An exposed phenylalanine, followed in its loop by a tyrosine and a proline, is the landmark of this site on the target, Flavodoxin-1 from Bacillaceae. The binder is a 94-residue miniprotein. All structures and outcomes here are computed predictions, plausible but unverified by measurement.

Target sequence: MKLTIVYSSISGNTEELAHMIMEQFKLKGLDIACYRVEDFPLHLLPTFDGLLIGTYTWGDGEVPLEMIPLQTQLNSRSWEHLITGVFGTGDSFYPKFCGAVNAFRDSLKDKTNLAVTLKVELLPQESDMGRIATFVDRIIERMSILA

Starting binder sequence: MIDLSRLSRREIRRLYMEIIDEIRREFAREIFGDPDAPFPSGVDYIIRPDGSPKPFSPGDFDSEEFRRRYREYQREYFRRYYGDEVLRELKQYF

A model of the two together, with the target as the first chain:
Amino acid sequence: MKLTIVYSSISGNTEELAHMIMEQFKLKGLDIACYRVEDFPLHLLPTFDGLLIGTYTWGDGEVPLEMIPLQTQLNSRSWEHLITGVFGTGDSFYPKFCGAVNAFRDSLKDKTNLAVTLKVELLPQESDMGRIATFVDRIIERMSILA
Amino acid sequence: MIDLSRLSRREIRRLYMEIIDEIRREFAREIFGDPDAPFPSGVDYIIRPDGSPKPFSPGDFDSEEFRRRYREYQREYFRRYYGDEVLRELKQYF
């Protein structure tokens, strides 16, 4: 089972969340790769069994520009065997909280084996640890069903 | 009145998160009767291949109406205890 996180972050919030998720997988003895989206070799996407997408929200609830190539690749065909999860950070002060997470969720639900989404307000806190653990457990559970 | 001009970017971000955590707890106390209740920041997940309901579901509380109430609560809390000027300065770092 080959699993990777691919994320984008501007203020560090999503990066911190990605690292916390990665550490939870490592604590459970599971190898996981982690790439900034700009560094992810998109042509290797078919070699992965699981993809966890981390995104912040830009503008009026929009996917950041650097995430668009990944979104386009995922929309280009069916990925029925690719287990996916989407996570991200947002600001409850504004409408369309974590709108980019919603956009990826909607793209992936018909194209991939989407297991779970996670939305976190601003910088992840201790109070988010239960939600992070649930996100990780749902991915592992989905991997176990298919293994 | 806190003087943000004496704080680093990291210190301002930490202060803002402390205020947000205080707001979360007070809102949770008011809505759920428990300041430590799982306050959904927007957990929304599909959990089973058969499409059955989510096993952890504050999703009923992560509606547009819930988000509007929480947003209004935040704004009133900042107005009451910190002021609009402090809020504006804090938002510049996020």

## Trial 1: Arg13

The binder receives Arg13→Leu in its first helix, and the predicted outcome for binding is a decline. Arg13 hydrogen-bonds to the target's Asn13 and the backbone of Ser11. A leucine side chain can make neither bond, which may be why the variant has no reliable placement on the target. The starting sequence remains the working design.

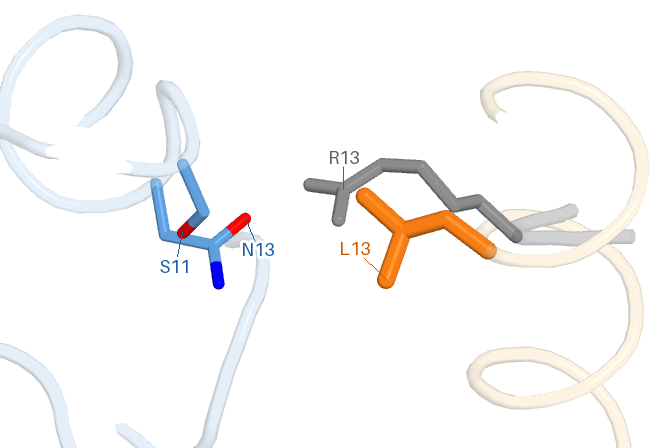
Arg13→Leu beside target Ser11 and Asn13, with the old side chain gray, the new one orange and target residues blue. Each close-up shows one of several predicted models, with close polar atoms joined by dashes; the description keeps to bonds found in a majority of the models.

## Trial 2: Pro40, Tyr45 and Tyr70

Carrying Pro40→Val, Tyr45→Ser and Tyr70→Lys, the binder is predicted to interact far more weakly than the working design. Beforehand, loop residue Pro40 only grazes target Arg131, and strand residue Tyr45 brushes target Val116 and Thr117. Tyr70, in the second helix, rests against target Ser92 and Glu121 and hydrogen-bonds to the latter. The variant cannot be placed with confidence, and no single substitution can be blamed. All are dropped.

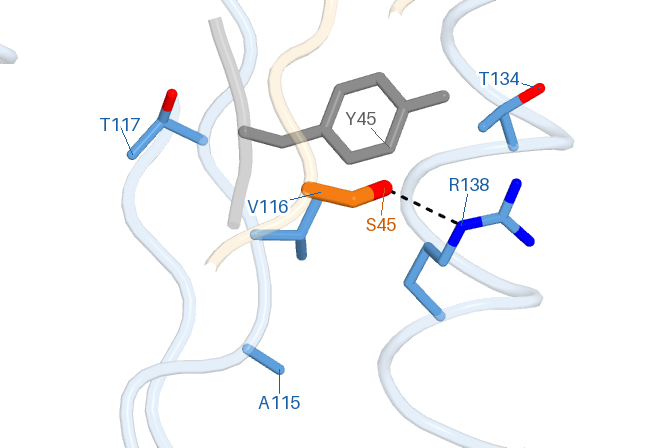
Tyr45→Ser with target Ala115, Val116, Thr117, Thr134 and Arg138.

## Trial 3: Ser41

Against the target, the Ser41→Pro variant is predicted to perform far better than the working design. The loop serine only skims target Phe97, Val120, Glu121, Asp128 and Arg131, whereas proline settles against Phe97 and Glu121. Elsewhere, binder Asp44 gains a hydrogen bond to the backbone of target Lys119, and binder Phe56 meets target Val116 and Arg131, although binder Arg67 eases off Phe97.

Proline offers the aromatic ring a nonpolar surface and restricts its own backbone, so it plausibly both improves the local fit and steadies the loop. This variant becomes the working design.

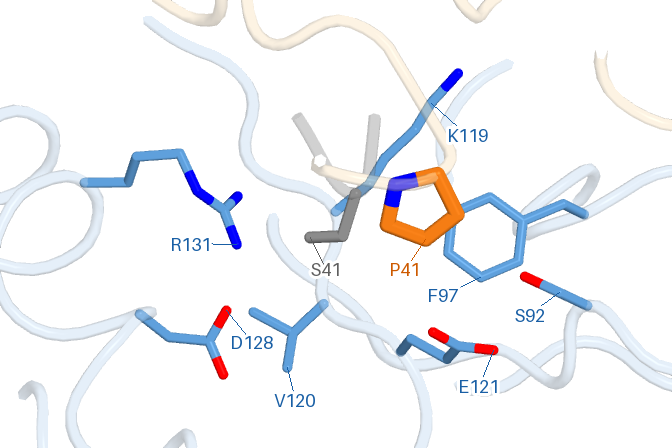
Ser41→Pro among target residues including Phe97, Glu121 and Arg131.

## Trial 4: Met17

Met17→Arg likely makes the binder neither tighter nor looser than the working design. In the first helix, methionine lies against target Leu122, Leu123 and Gln125. Arginine still leans on Leu122 and Gln125, hydrogen-bonds to Ser127 and the backbones of Glu121 and Leu123, and forms a salt bridge with Asp128. Binder Arg10 also pairs with target Glu16, and binder Arg13 closes against target Ser11.

In exchange, target Glu121 loses its salt bridge to binder Arg24 and its hydrogen bond to binder Tyr70, while binder Arg9 releases the Ser11 backbone. Gains and losses appear to cancel, and the substitution is set aside.

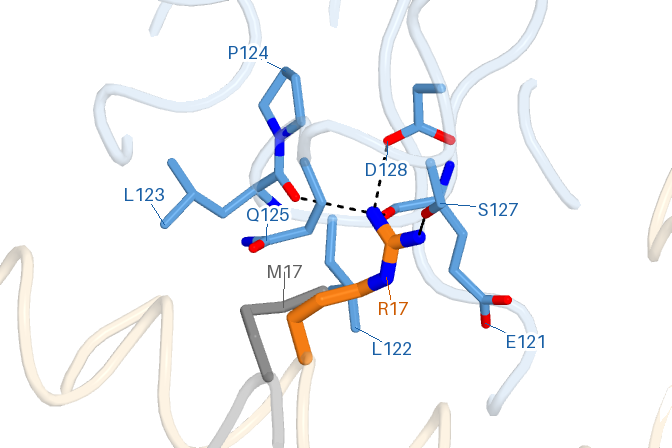
Met17→Arg with target Glu121 through Gln125, Ser127 and Asp128.

## Trial 5: Val43

The substitution Val43→Gly is made in a binder loop, and predicted binding declines. Valine lightly touches target Lys119, and glycine is similarly marginal beside Thr117 and Lys119. Binder Asp44 gains packing against target Arg131, but Pro41 loses its contact with target Glu121. Glycine's flexibility may loosen the loop that positions the proline. Valine stays.

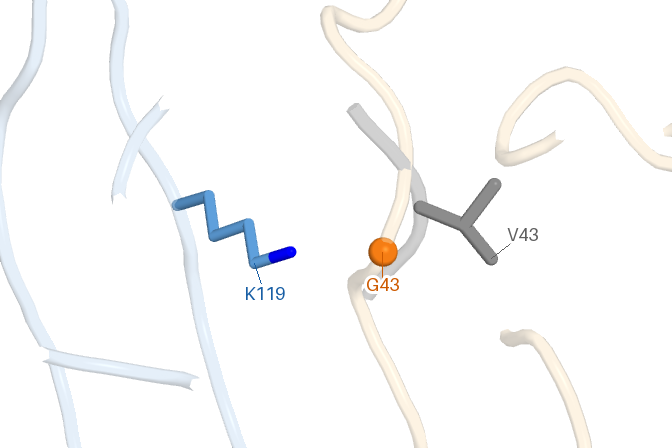
Val43→Gly beside target Lys119.

## Trial 6: Arg14

With Arg14→Leu in the first helix, the binder's modelled interaction is far weaker than that of the working design. Neither side chain holds a steady contact with the target, and the only loss is the packing of binder Tyr70 against target Glu121. The contacts do not explain so large a drop. Arg14 is retained.

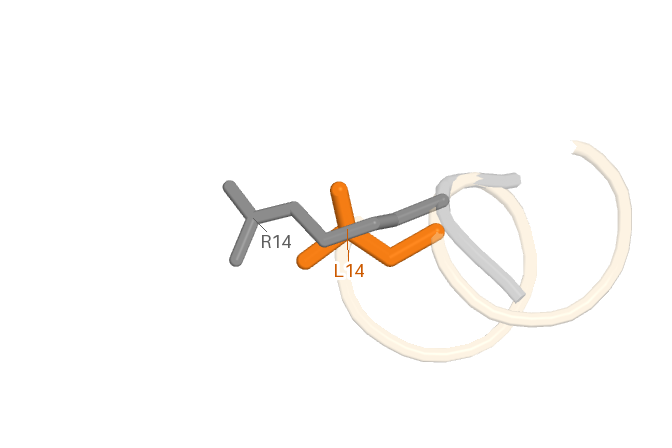
Arg14→Leu, with the old binder laid onto the new pose and no target residue close enough to draw.

## Trial 7: Arg67

The Arg67→Val variant is expected to perform worse than the working design. From the second helix, arginine just reaches target Phe97, while the shorter valine has no lasting contact. Binder Arg9 also loses its hydrogen bond to the backbone of target Ser11. Valine's branched side chain suits helices poorly, which could contribute indirectly. The substitution is not kept.

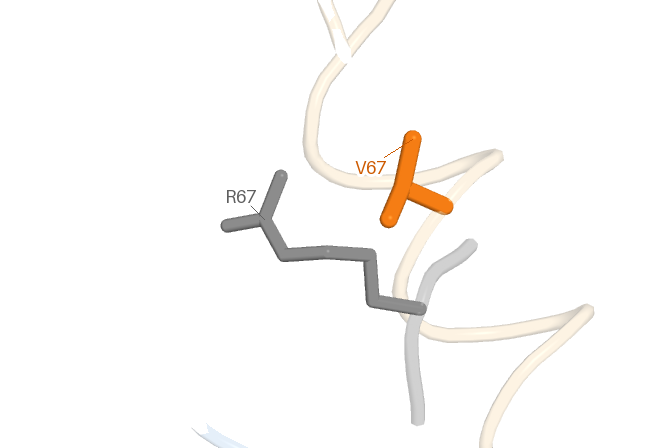
Arg67→Val, with the old binder overlaid on the new pose and no target residue near enough to show.

## Trial 8: Gly42

Gly42→Trp likely makes the binder looser than the working design. The loop glycine scarcely meets target Phe97, whereas tryptophan spreads over Ser92, Phe97, Lys119 and Glu121, and binder Gln74 gains a hydrogen bond to Ser92. However, binder Pro41 loses its hold on Phe97 and Glu121. The large ring seems to displace a neighbor better suited to that surface, and glycine stays.

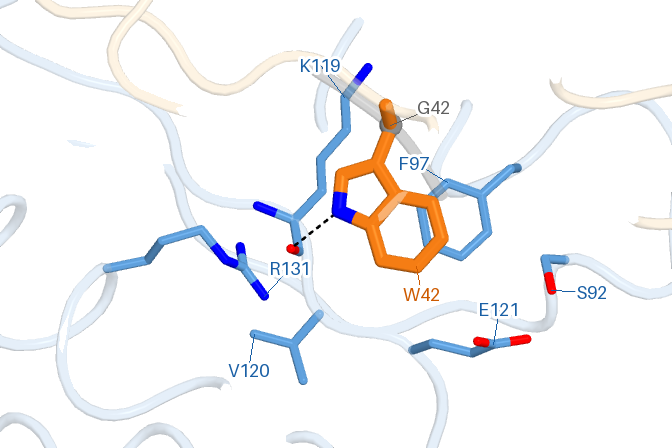
Gly42→Trp among target residues including Ser92, Phe97, Lys119 and Glu121.

## Trial 9: Arg13, Tyr45 and Phe94

The binder takes Arg13→Tyr, Tyr45→His and Phe94→Ser together, and the predicted outcome is a steep decline. In the working design, Arg13 bonds to target Ser11 and Asn13, and Tyr45 pairs backbone to backbone with target Thr117. The terminal Phe94 lies against target Asn13 and Leu122 while its backbone bonds to Ser11. The variant has no dependable pose, so the loss cannot be traced to any one of these sites. None of the substitutions is kept.

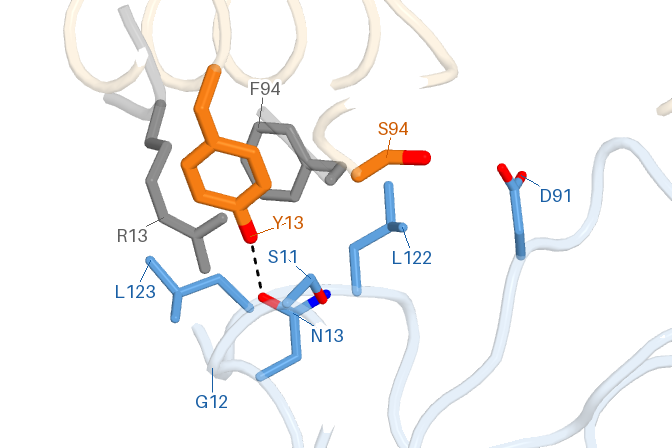
Arg13→Tyr and Phe94→Ser with target Ser11, Gly12, Asn13, Asp91, Leu122 and Leu123.

## Trial 10: Pro40, Pro49 and Arg71

Carrying Pro40→Ala, Pro49→Ile and Arg71→Lys, the binder forms a far weaker predicted interaction than the working design. The loop residues Pro40 and Pro49 rest on target Arg131 and Arg142 respectively, and Arg71 reaches from the second helix across target Phe93, Tyr94 and Pro95. No trustworthy pose emerges for the variant. Slacker loops or the loss of arginine's flat guanidinium group could be responsible, but the effects are not separated. The working design is unchanged.

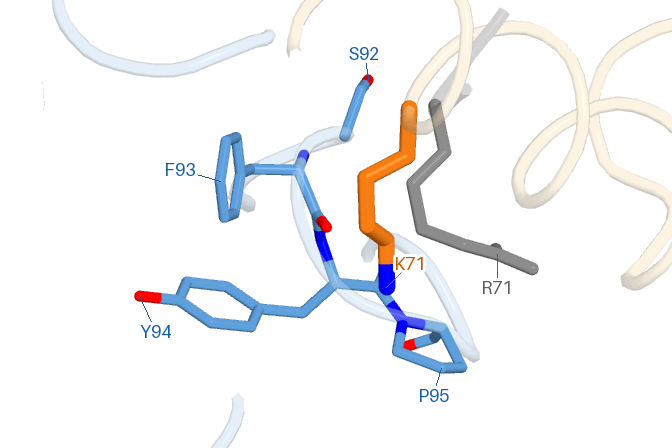
Arg71→Lys with target Ser92, Phe93, Tyr94 and Pro95, the variant laid onto the earlier design's pose.

## Trial 11: Asp44, Arg75 and Phe94

The variant with Asp44→Gln, Arg75→Phe and Phe94→Ile is computed to perform far worse than the working design. Asp44, on the binder's strand, touches target Leu118, bonds to the Lys119 backbone and forms a salt bridge with Arg131. Arg75, in the second helix, lies against target Phe93 and bonds to its backbone, while Phe94 covers target Asn13 and Leu122. Glutamine lacks the charge for that salt bridge and phenylalanine lacks arginine's hydrogen-bond donors, but the variant's placement is uncertain and the cause stays open. The set is discarded.

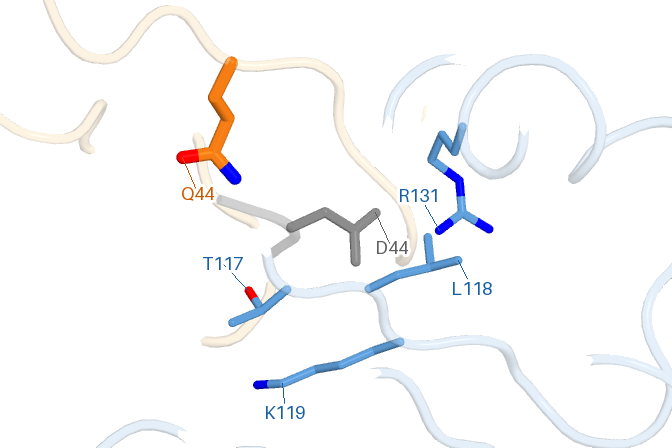
Asp44→Gln with target Thr117, Leu118, Lys119 and Arg131, the variant laid onto the earlier design's pose.

## Trial 12: Arg75

Arg75→Asp likely makes the binder far looser than the working design. Arginine both covers target Phe93 and hydrogen-bonds to its backbone, whereas the aspartate variant finds no convincing pose. A short, negative side chain probably can neither reach that surface nor donate the bond. Arg75 stays.

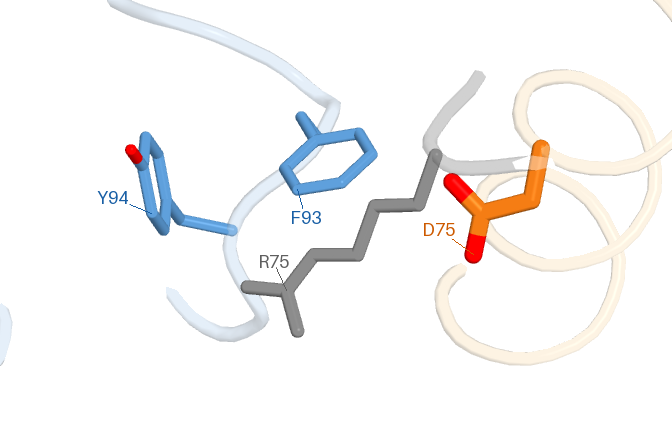
Arg75→Asp beside target Phe93 and Tyr94.

## Trial 13: Met17, Ile20 and Phe94

The binder receives Met17→Arg, Ile20→Lys and Phe94→Gln, and the predicted outcome for binding is an improvement. Where methionine offers only packing, Arg17 again bonds to target Ser127, Asp128 and the backbones of Glu121 and Leu123. Lys20, a helical turn along, preserves isoleucine's contact with target Leu122 and adds salt bridges to Asp91 and Glu121. Gln94 keeps the contacts with target Ser11 and Leu122 and replaces packing against Asn13 with a hydrogen bond.

The surrounding gains and losses repeat those of trial 4. Since Arg17 alone is about neutral, the benefit presumably needs Lys20, Gln94 or both; lysine may compensate Glu121 for its lost partners. All three substitutions enter the working design.

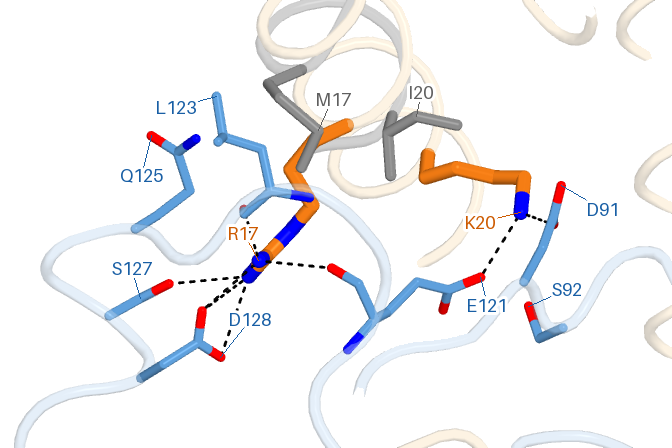
Met17→Arg and Ile20→Lys among target residues including Asp91, Glu121, Ser127 and Asp128.

## Trial 14: Arg13

Bearing Arg13→Tyr, the binder is modelled to interact more weakly than the working design. Tyrosine preserves the hydrogen bond to the backbone of target Ser11 and the packing against Ser11 and Leu123. It gives up arginine's contact with Gly12, hydrogen bond to Asn13 and salt bridge with Glu16.

Binder Lys20 gains packing against target Glu121, but binder Arg10 and Arg14 lose theirs against target Glu16 and Leu123 respectively, and binder Gln94 loses its bond to Ser11. As with leucine earlier, a neutral side chain seems unable to replace arginine's charge and branching hydrogen bonds. Arg13 is retained.

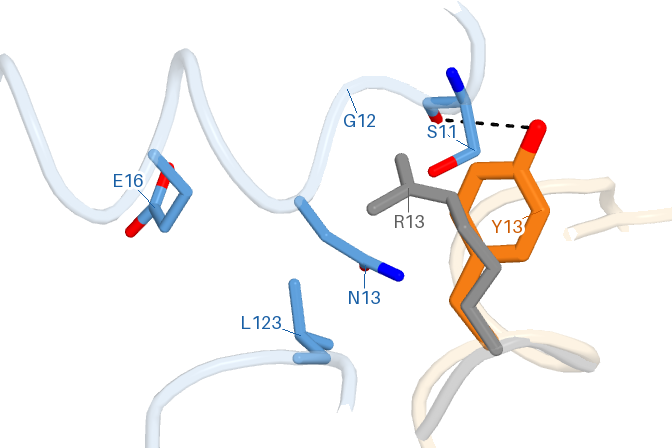
Arg13→Tyr with target Ser11, Gly12, Asn13, Glu16 and Leu123.

## Trial 15: Arg13, Arg17 and Pro58

The variant with Arg13→Asn, Arg17→Phe and Pro58→Tyr is predicted to perform far worse than the working design. Asn13 on the binder makes no stable contact, Phe17 keeps only the packing against target Leu122, and loop residue Tyr58 loses proline's faint touch on target Arg131. Binder Arg10 also parts from target Glu16, and Arg14 from target Leu123. Loss of the first helix's polar contacts is a likely cause, though no substitution is isolated. None is adopted.

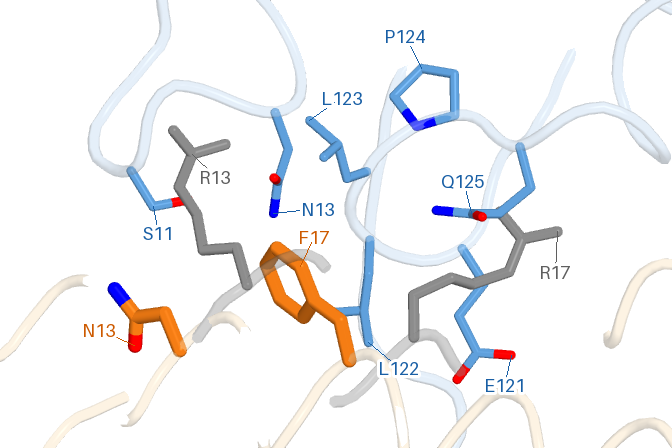
Arg17→Phe and Arg13→Asn with target Ser11, Asn13 and Glu121 through Gln125.

## What the predictions favor

The best design is that of trial 13, which carries Met17→Arg, Ile20→Lys, Ser41→Pro and Phe94→Gln. It has a confidently modelled interface and is predicted to bind far better than the start.

Final binder sequence: MIDLSRLSRREIRRLYREIKDEIRREFAREIFGDPDAPFPPGVDYIIRPDGSPKPFSPGDFDSEEFRRRYREYQREYFRRYYGDEVLRELKQYQ

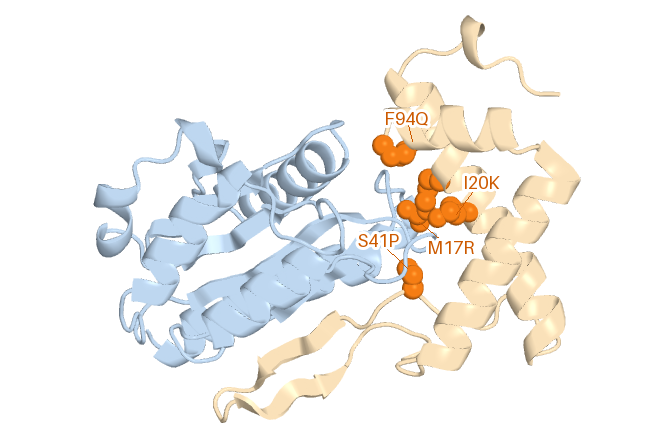
The whole final complex, with the target pale blue, the binder pale orange and side chains that differ from the start as orange spheres.

The predictions favor long, positive side chains on the binder's first helix, facing target Glu16, Asp91, Glu121 and Asp128. Arginine is preferred at position 13 and, for less clear reasons, at 14. Arg17, Lys20 and the terminal Gln94 are supported as a set, adding polar bonds while still covering target Leu122.

The clearest single gain is proline at binder position 41, against target Phe97 and Glu121, with glycine kept at 42 and valine at 43. Beyond it, binder Asp44 pairs with target Arg131, the backbones of binder Tyr45 and Ile47 bond to target Thr117 and Ala115, and binder Phe56 covers target Val116, although none of these is tested alone. Around target Phe93, the binder presents Arg71, Gln74 and Leu87. Arginine is also strongly preferred to aspartate at 75, even though it is not among the final design's steady contacts.

The predictions argue against replacing the binder's Arg13, Arg14 or Arg67 with hydrophobic residues, and against crowding or loosening the loop beside Pro41. A new contact has to be weighed against those it displaces.